# Designing a small binder for a DUF2185 domain

How does a protein grip a surface that mixes charged and oily groups? The DUF2185 domain-containing protein from Actinokineospora alba presents acidic, basic and hydrophobic side chains close together. Burying them can pay, but polar groups stripped of water need new partners.

The target sequence is: MGAMKSKPKPSRKVYTTKPVVEGERVVWVCHDEDGDWQFFGETYVCEDDGRIIHLGHLLDQDESLRQVLHMPIGFAATRNDETSGWDIAPYEEDDDDEED

The starting binder, a 91-residue miniprotein, is: DEEEDDEPFELELISLEQIDDDIYKLTVEVNGKRYTLIARKNGKKYEPIAIDEEFLELLEKQVKGEDYDVEDFINMIFRFAIRFFFKRRKR

Computed backbone of the complex, before any changes:
Amino acid sequence: MGAMKSKPKPSRKVYTTKPVVEGERVVWVCHDEDGDWQFFGETYVCEDDGRIIHLGHLLDQDESLRQVLHMPIGFAATRNDETSGWDIAPYEEDDDDEED
Amino acid sequence: DEEEDDEPFELELISLEQIDDDIYKLTVEVNGKRYTLIARKNGKKYEPIAIDEEFLELLEKQVKGEDYDVEDFINMIFRFAIRFFFKRRKR
Repeated sequence: MGAMKSKPKPSRKVYTTKPVVEGERVVWVCHDEDGDWQFFGETYVCEDDGRIIHLGHLLDQDESLRQVLHMPIGFAATRNDETSGWDIAPYEEDDDDEED
Repeated sequence: DEEEDDEPFELELISLEQIDDDIYKLTVEVNGKRYTLIARKNGKKYEPIAIDEEFLELLEKQVKGEDYDVEDFINMIFRFAIRFFFKRRKR
């Protein structure tokens, strides 16, 4: 496995939401522990808003997403509002987990 | 033999129903058509029990030329569905 690169290609299927597919900017990106990629916007999502699409669709809408595609498994990227650089950090456990 | 398939792919999660302790029924919509997939959860894997033949053909097309197979893709879809529908309980 030494030569394998897991960098996602534009044909890679990724998780997103209906608002993002329709053009809402992505503010949260995660490369989760299963190796899946998630791209979410700010809009509160309903149970039927889940989507799976090609990564290339999102890149065509927002080229800045390329900046986070090198994140290792276990990292997430967030950005404020509509703006600027990504804040990349290890993927945290749910902040609400303690509330159970 | 043309590979000019640049048609958008969009899979919508419609519903996920647990019909037994380890059996799940997933309904999705792809390109305006609804499909049903039933799978048994075995550890972290989802093993298909029943799948619409047309849906299986669609998935086979989507993995052509990729470094993962249809089974990997089915498991991905189920992982997202479980996370999306069951993770909504953030109490």

All structures here are modeled, so every effect on binding is a prediction, not a measurement. Mutations are always in the binder, and each candidate is compared with the working design, the best so far.

## L11G, E66D and R79Q

Strand residue L11 pairs backbones with target I52 and packs against it, loop residue E66 hydrogen-bonds to target S11, and helical R79 meets target D34 and D36. What if all three shrink?

Predicted affinity falls sharply. No reliable bound arrangement emerges, so the damage cannot be traced to particular contacts.

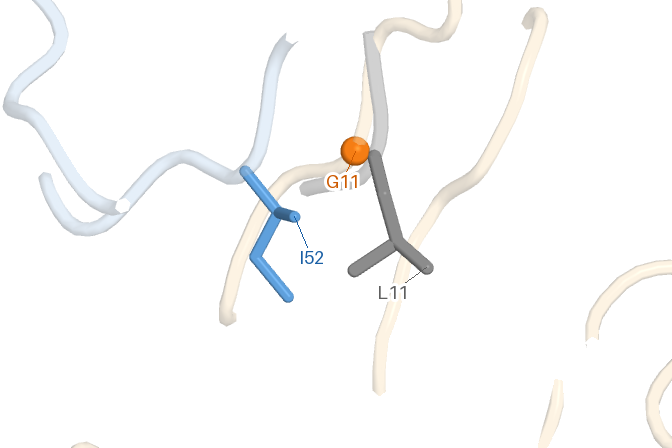
L11G beside target I52, with the old side chain gray, the new one orange and target residues blue. Dashes in these pictures mark polar contacts in a single prediction; only those that persist from model to model count as bonds in the text.

## F9L and L11E

Loop residue F9 rests on target I52 and H54, next to L11 on I52. Can leucine and glutamate stand in?

The calculation strongly disfavors the pair. E11 keeps the strand pairing and forms a salt bridge with target K13, whose hydrogen bonds shift from binder Q62 and Y68 to L9. Placing a charge against hydrophobic I52 may cost more than the bridge repays.

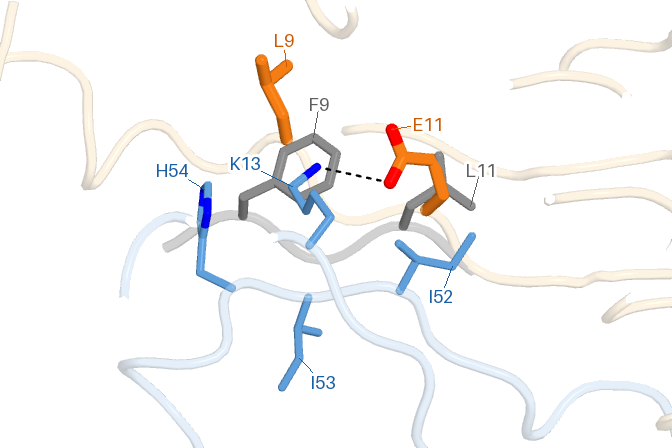
L11E and F9L with target K13, I52, I53 and H54.

## F84Y and F85K

In the second helix, F84 lies along target V45, C46, E47, D49 and G50, while F85 touches E47. Do more polar side chains suit this acidic stretch?

Predicted affinity holds steady. Y84 moves to target F40 and K85 pairs with target D48, apparently an even trade.

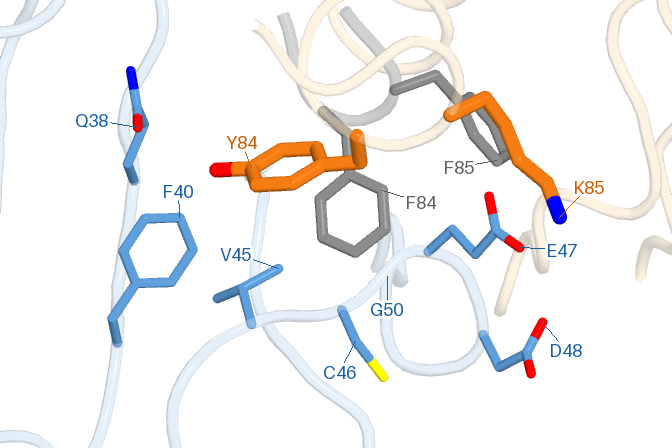
F84Y and F85K near target F40, V45, E47 and D48.

## E10I and L37M

E10 packs on target R51 and I53, forming a salt bridge with the arginine. L37, in the third strand, has no lasting target contact. How much does that bridge matter?

The calculation is indifferent. I10 keeps only target I53, and M37 makes no steady contact, so the bridge seems dispensable.

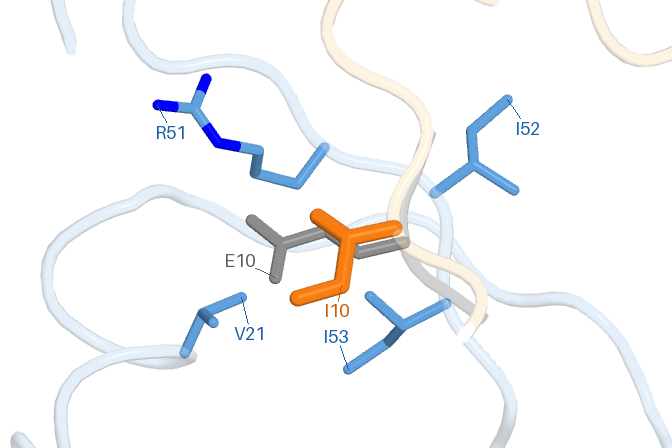
E10I with target V21, R51, I52 and I53.

## A39G and K44R

Neither A39 in the third strand nor K44 in a loop steadily touches the target. Can changing them make a difference?

Predicted binding is essentially unchanged. R44 reaches target D34 and binder K87 pairs with target D95, but exposed salt bridges often gain little over contact with water.

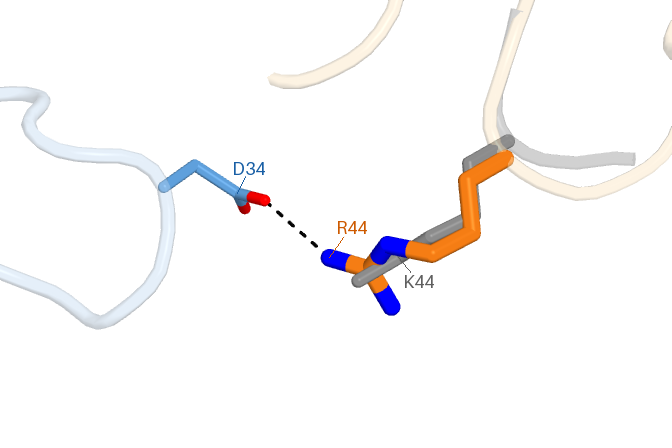
K44R beside target D34.

## L13I, R83K and R88G

L13 pairs backbones with target G50 and packs against it, helical R83 bridges target D32 and D34, and loop residue R88 is free. Are these replacements tolerated?

Predicted affinity stays level. I13 preserves the backbone bond and K83 still meets target D34, which may be enough. The starting sequence remains the working design.

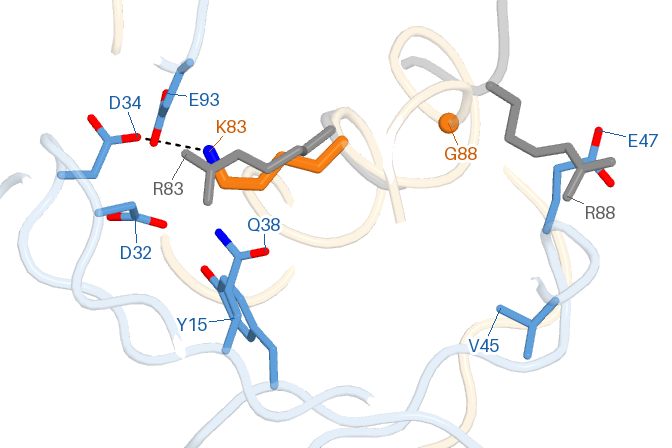
R83K and R88G with target residues including D32, D34 and E93.

## R79M and R83M

These helical arginines form salt bridges with target D32, D34 and D36. Would long, uncharged side chains serve instead?

The pair is predicted to weaken binding. M79 only grazes target Y15 and D34, while M83 settles on Q38. The aspartate cluster probably needs positive partners.

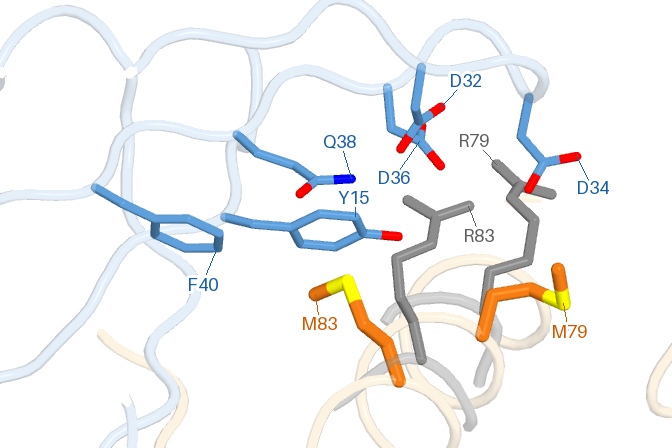
R83M and R79M near target Y15, D32, D34, D36 and Q38.

## R83K and F85Y

R83 faces target D32 and D34, and F85 lies against target E47. What do two conservative swaps accomplish?

Predicted affinity rises, and both enter the working design. K83 engages target D36 as well as D32 and D34, while Y85 stays on E47. Fuller charge pairing may help, but R83K brought no gain in different company, so it cannot take sole credit.

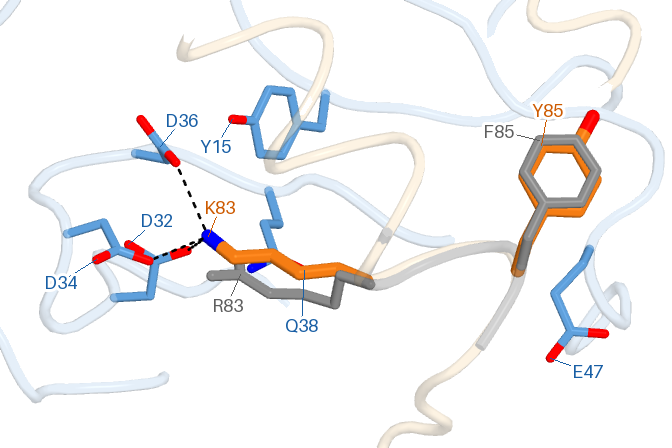
R83K and F85Y with target D32, D34, D36 and E47.

## E3Y, D5S and K44R

E3 and D5, in the acidic N-terminal tail, hold no steady target contact, and neither does K44. What happens when all three change?

The candidate is predicted to strengthen binding and becomes the working design. Y3 nestles among target P10, S11, H54, G56 and H57, hydrogen-bonding to H57. S5 brushes target H57 and D60, and R44 again finds D34. Tyrosine's new foothold is the likeliest explanation, though it is not tested alone.

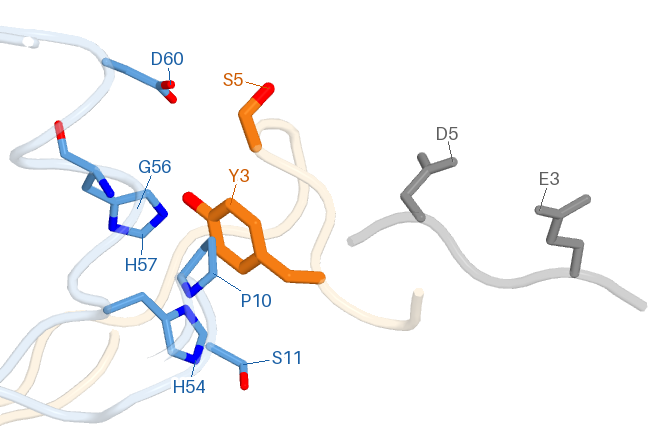
E3Y and D5S near target P10, H54, H57 and D60, with the old binder laid onto the new pose.

## F84L and R89Y

F84 covers target V45, E47, D49 and G50, while R89, in the C-terminal tail, touches target W28. What comes of removing one ring and adding another?

The calculation favors this candidate, and both mutations are kept. L84 makes only light contact, but Y89 packs on target Q38, F40 and V45 and hydrogen-bonds to Q38. Binder F80 also reaches target F40. Better coverage of this patch plausibly outweighs K83 losing target D36.

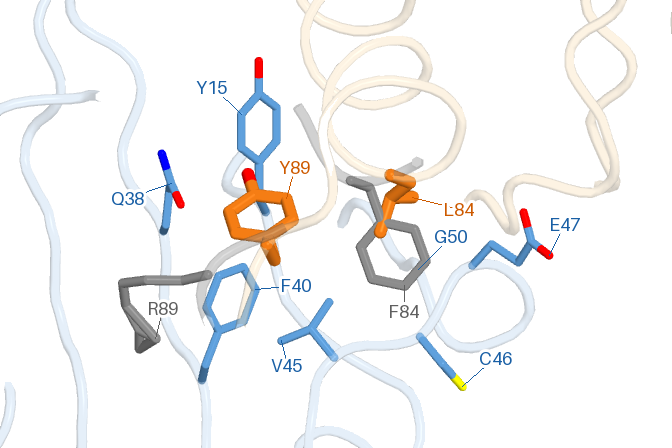
R89Y and F84L with target Q38, F40, V45 and E47.

## E7R and L13Y

Tail residue E7 skims target H54, and L13 bonds through its backbone to target G50. How do larger side chains fare?

Predicted affinity hardly moves. R7 remains peripheral, and Y13 packs on target G50 and I52 as binder F80 loses R51 and I52. One ring seems simply to displace another.

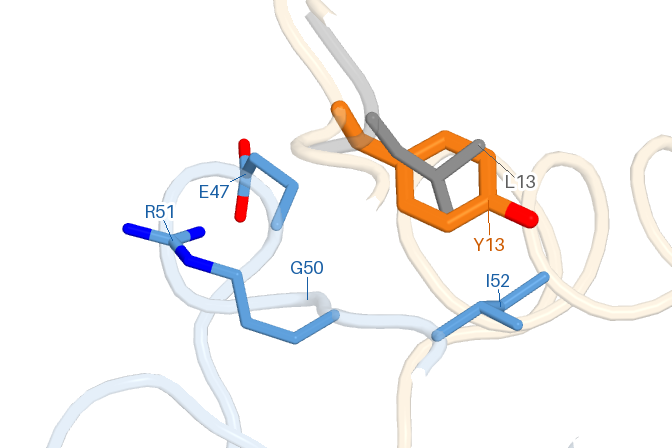
L13Y with target E47, G50, R51 and I52.

## Y3L, R44K and F80L

Y3 sits by target H54 and H57, R44 pairs with target D34, and helical F80 spans target Y15, F40, G50, R51 and I52. Will smaller relatives do?

Predicted binding weakens greatly. L3 and K44 lose steady contact, and L80 keeps only target Y15 and I52. Losing both aromatic anchors is the probable cause.

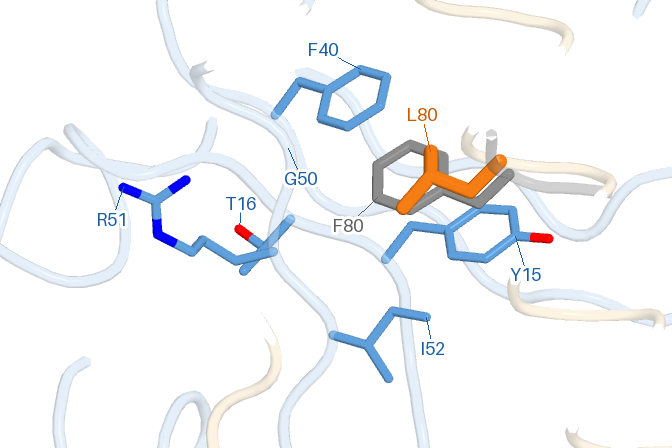
F80L with target Y15, F40, G50, R51 and I52.

## F80L and L84K

F80 spreads from target Y15 to I52, while L84 lightly touches target V45, C46, E47 and G50. Could leucine work here alongside a lysine?

The calculation disfavors the combination. K84 rests on target E47, L80 covers less surface, and the binder shifts, breaking the backbone bond between L13 and target G50. The smaller residue at 80 may seat the helix less securely.

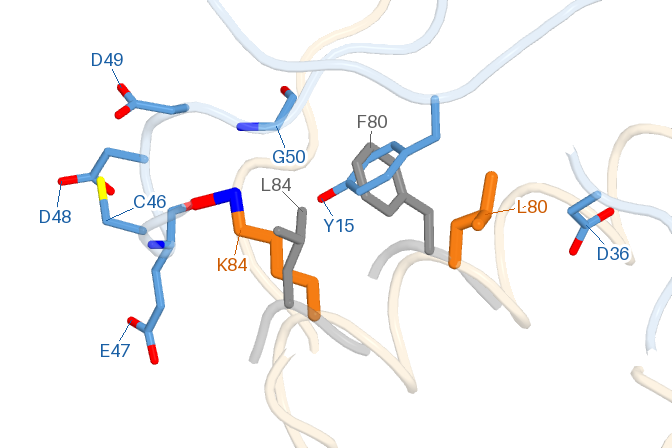
F80L and L84K near target Y15, E47 and G50.

## D1L and K83P

Terminal D1 is free, while K83 bridges target D32 and D34. What does proline do at this helical position?

Predicted affinity drops steeply. Neither new residue holds a target contact, and binder Y89 loses target Q38. Proline removes the charge and lacks a backbone NH, so it probably distorts the helix too.

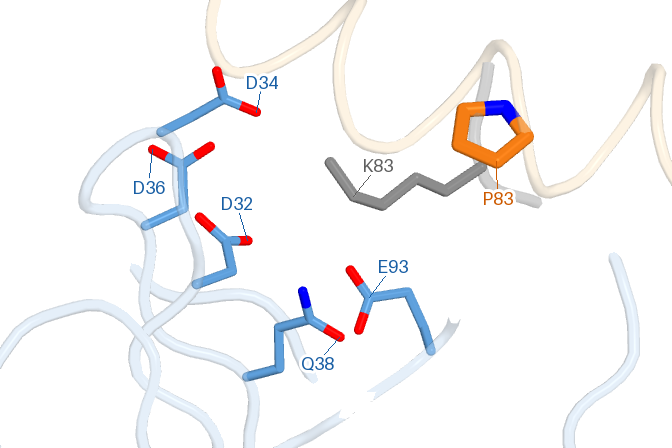
K83P with target D32, D34, D36 and Q38.

## D1E, Y3R and Y68R

D1 has no partner, Y3 packs around target H57, and loop residue Y68 hydrogen-bonds to target K13. Can arginines replace the tyrosines?

This candidate is predicted to weaken binding. E1 and R3 find no steady partner, and R68 pairs with target D36 but approaches the positive target R12. The vacated tyrosine site and charge repulsion may both contribute.

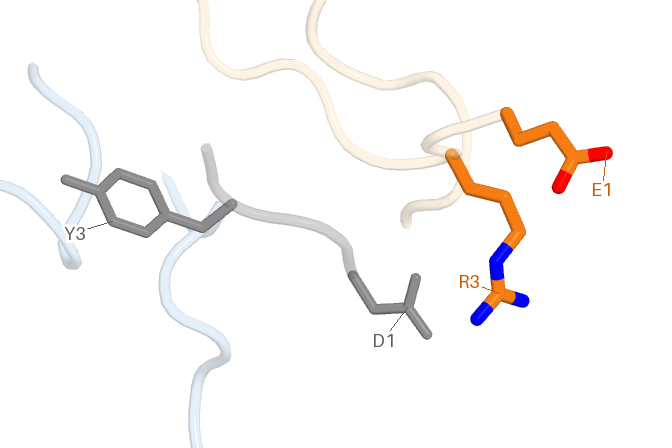
Y3R and D1E, with the old binder laid onto the new pose and no target residue close enough to draw.

## E7L and E12R

E7 grazes target H54, and strand residue E12 forms a salt bridge with target R51. What does reversing that charge do?

Predicted affinity is about the same. L7 stays marginal, and binder R12 still packs on target R51 despite their like charges. Arginines can stack, which may offset the repulsion.

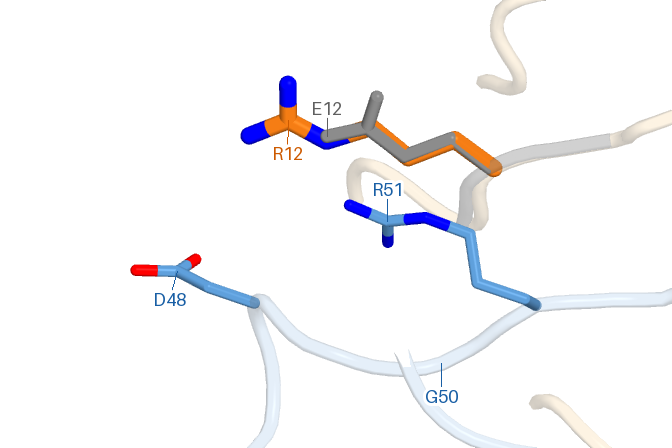
E12R with target D48, G50 and R51.

## E66N, R79F and Y89V

E66 bonds to target S11, R79 bridges target D36, and Y89 covers target Q38, F40 and V45. How does the interface take these mutations?

Predicted affinity falls. N66 keeps its hydrogen bond, but F79 merely packs on target D34, and V89 leaves its patch to brush target D96. Either loss could be responsible.

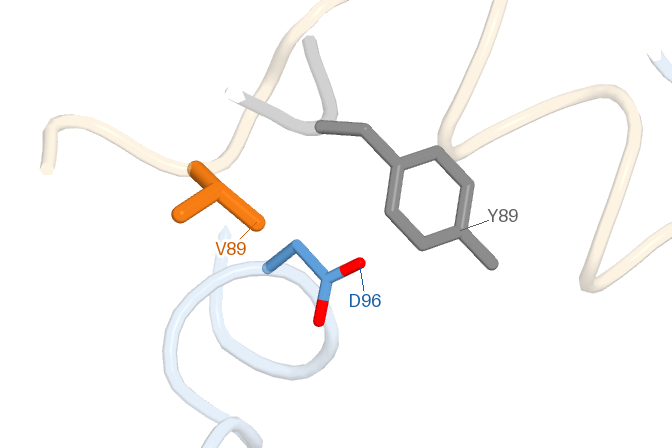
Y89V near target D96, with the old binder laid onto the new pose.

## E7D and E10M

E7 lies at the edge of target H54, and E10 contacts target R51 and I53. Does a shorter acid paired with methionine change anything?

The calculation shows no clear preference. D7 hydrogen-bonds to target H54, and M10 packs on target V21, R51 and I53, perhaps just compensating for the lost salt bridge.

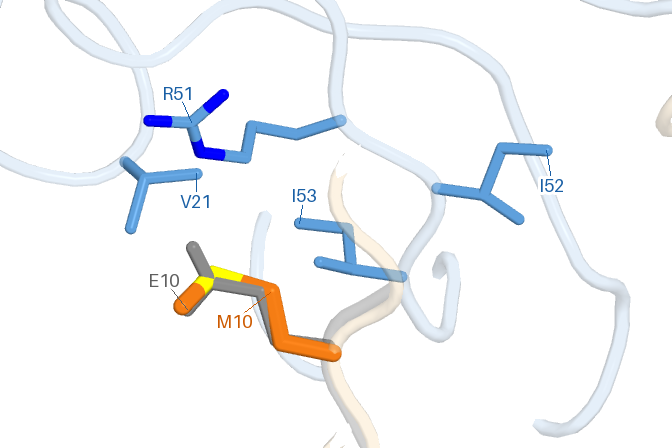
E10M with target V21, R51, I52 and I53.

## E12N, F80L and R91T

E12 pairs with target R51, F80 spans target Y15, F40 and the G50–I52 strand, and terminal R91 is free. What is the combined effect?

Predicted binding weakens. N12 hydrogen-bonds to target R51, but L80 again retains only Y15 and I52, and binder Y3 loses target H57. F80L is the main suspect, since every candidate carrying it falls behind, although it never appears alone.

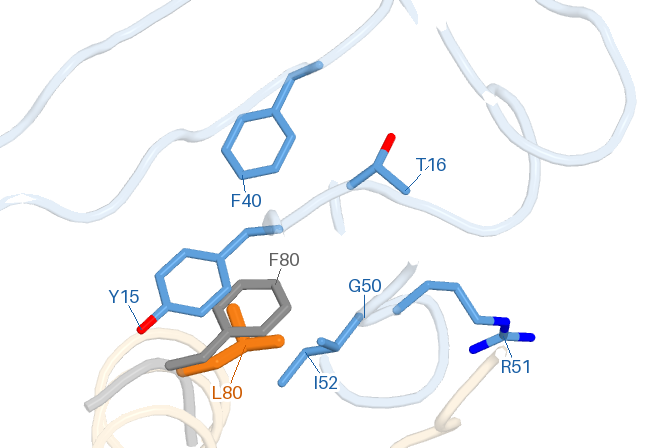
F80L with target Y15, T16, F40, G50, R51 and I52.

## What this target wants

The best design carries E3Y, D5S, K44R, R83K, F84L, F85Y and R89Y. It has a confidently modeled interface and far higher predicted affinity than the start.

Its sequence is: DEYESDEPFELELISLEQIDDDIYKLTVEVNGKRYTLIARKNGRKYEPIAIDEEFLELLEKQVKGEDYDVEDFINMIFRFAIKLYFKRYKR

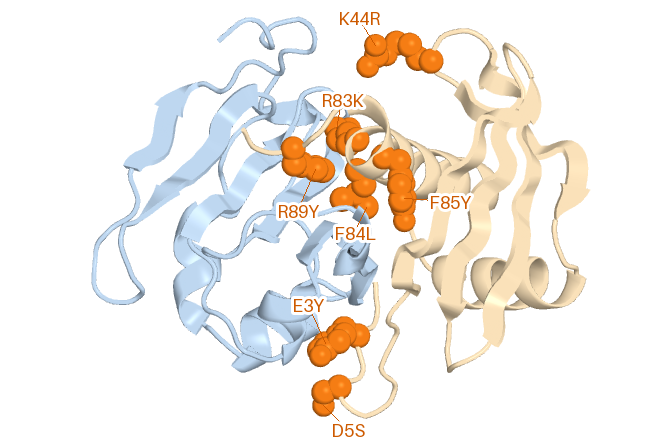
The final complex, with the target pale blue, the binder pale orange and side chains that differ from the start as orange spheres.

The predictions favor a binder strand that pairs with target G50 and I52, with leucine at 11, beside a helix that lays F80 across target Y15, F40 and I52. They favor positive side chains at 79 and 83 facing target D32, D34 and D36. They also favor tyrosines that combine packing with hydrogen bonding: Y3 by target H57, Y85 on E47, and Y89 on Q38, F40 and V45. Binder Q62, Y68, F73 and M76 surround target K13, though their individual worth is unresolved.

Positions 7, 10, 12 and 13 appear tolerant, and extra peripheral salt bridges offer little by themselves. Because mutations come in groups, the warnings are inferences, but the predictions argue against glycine or glutamate at 11, a smaller residue at 80, uncharged residues at 79 and 83, proline in that helix, and giving up the tyrosines at 3 and 89.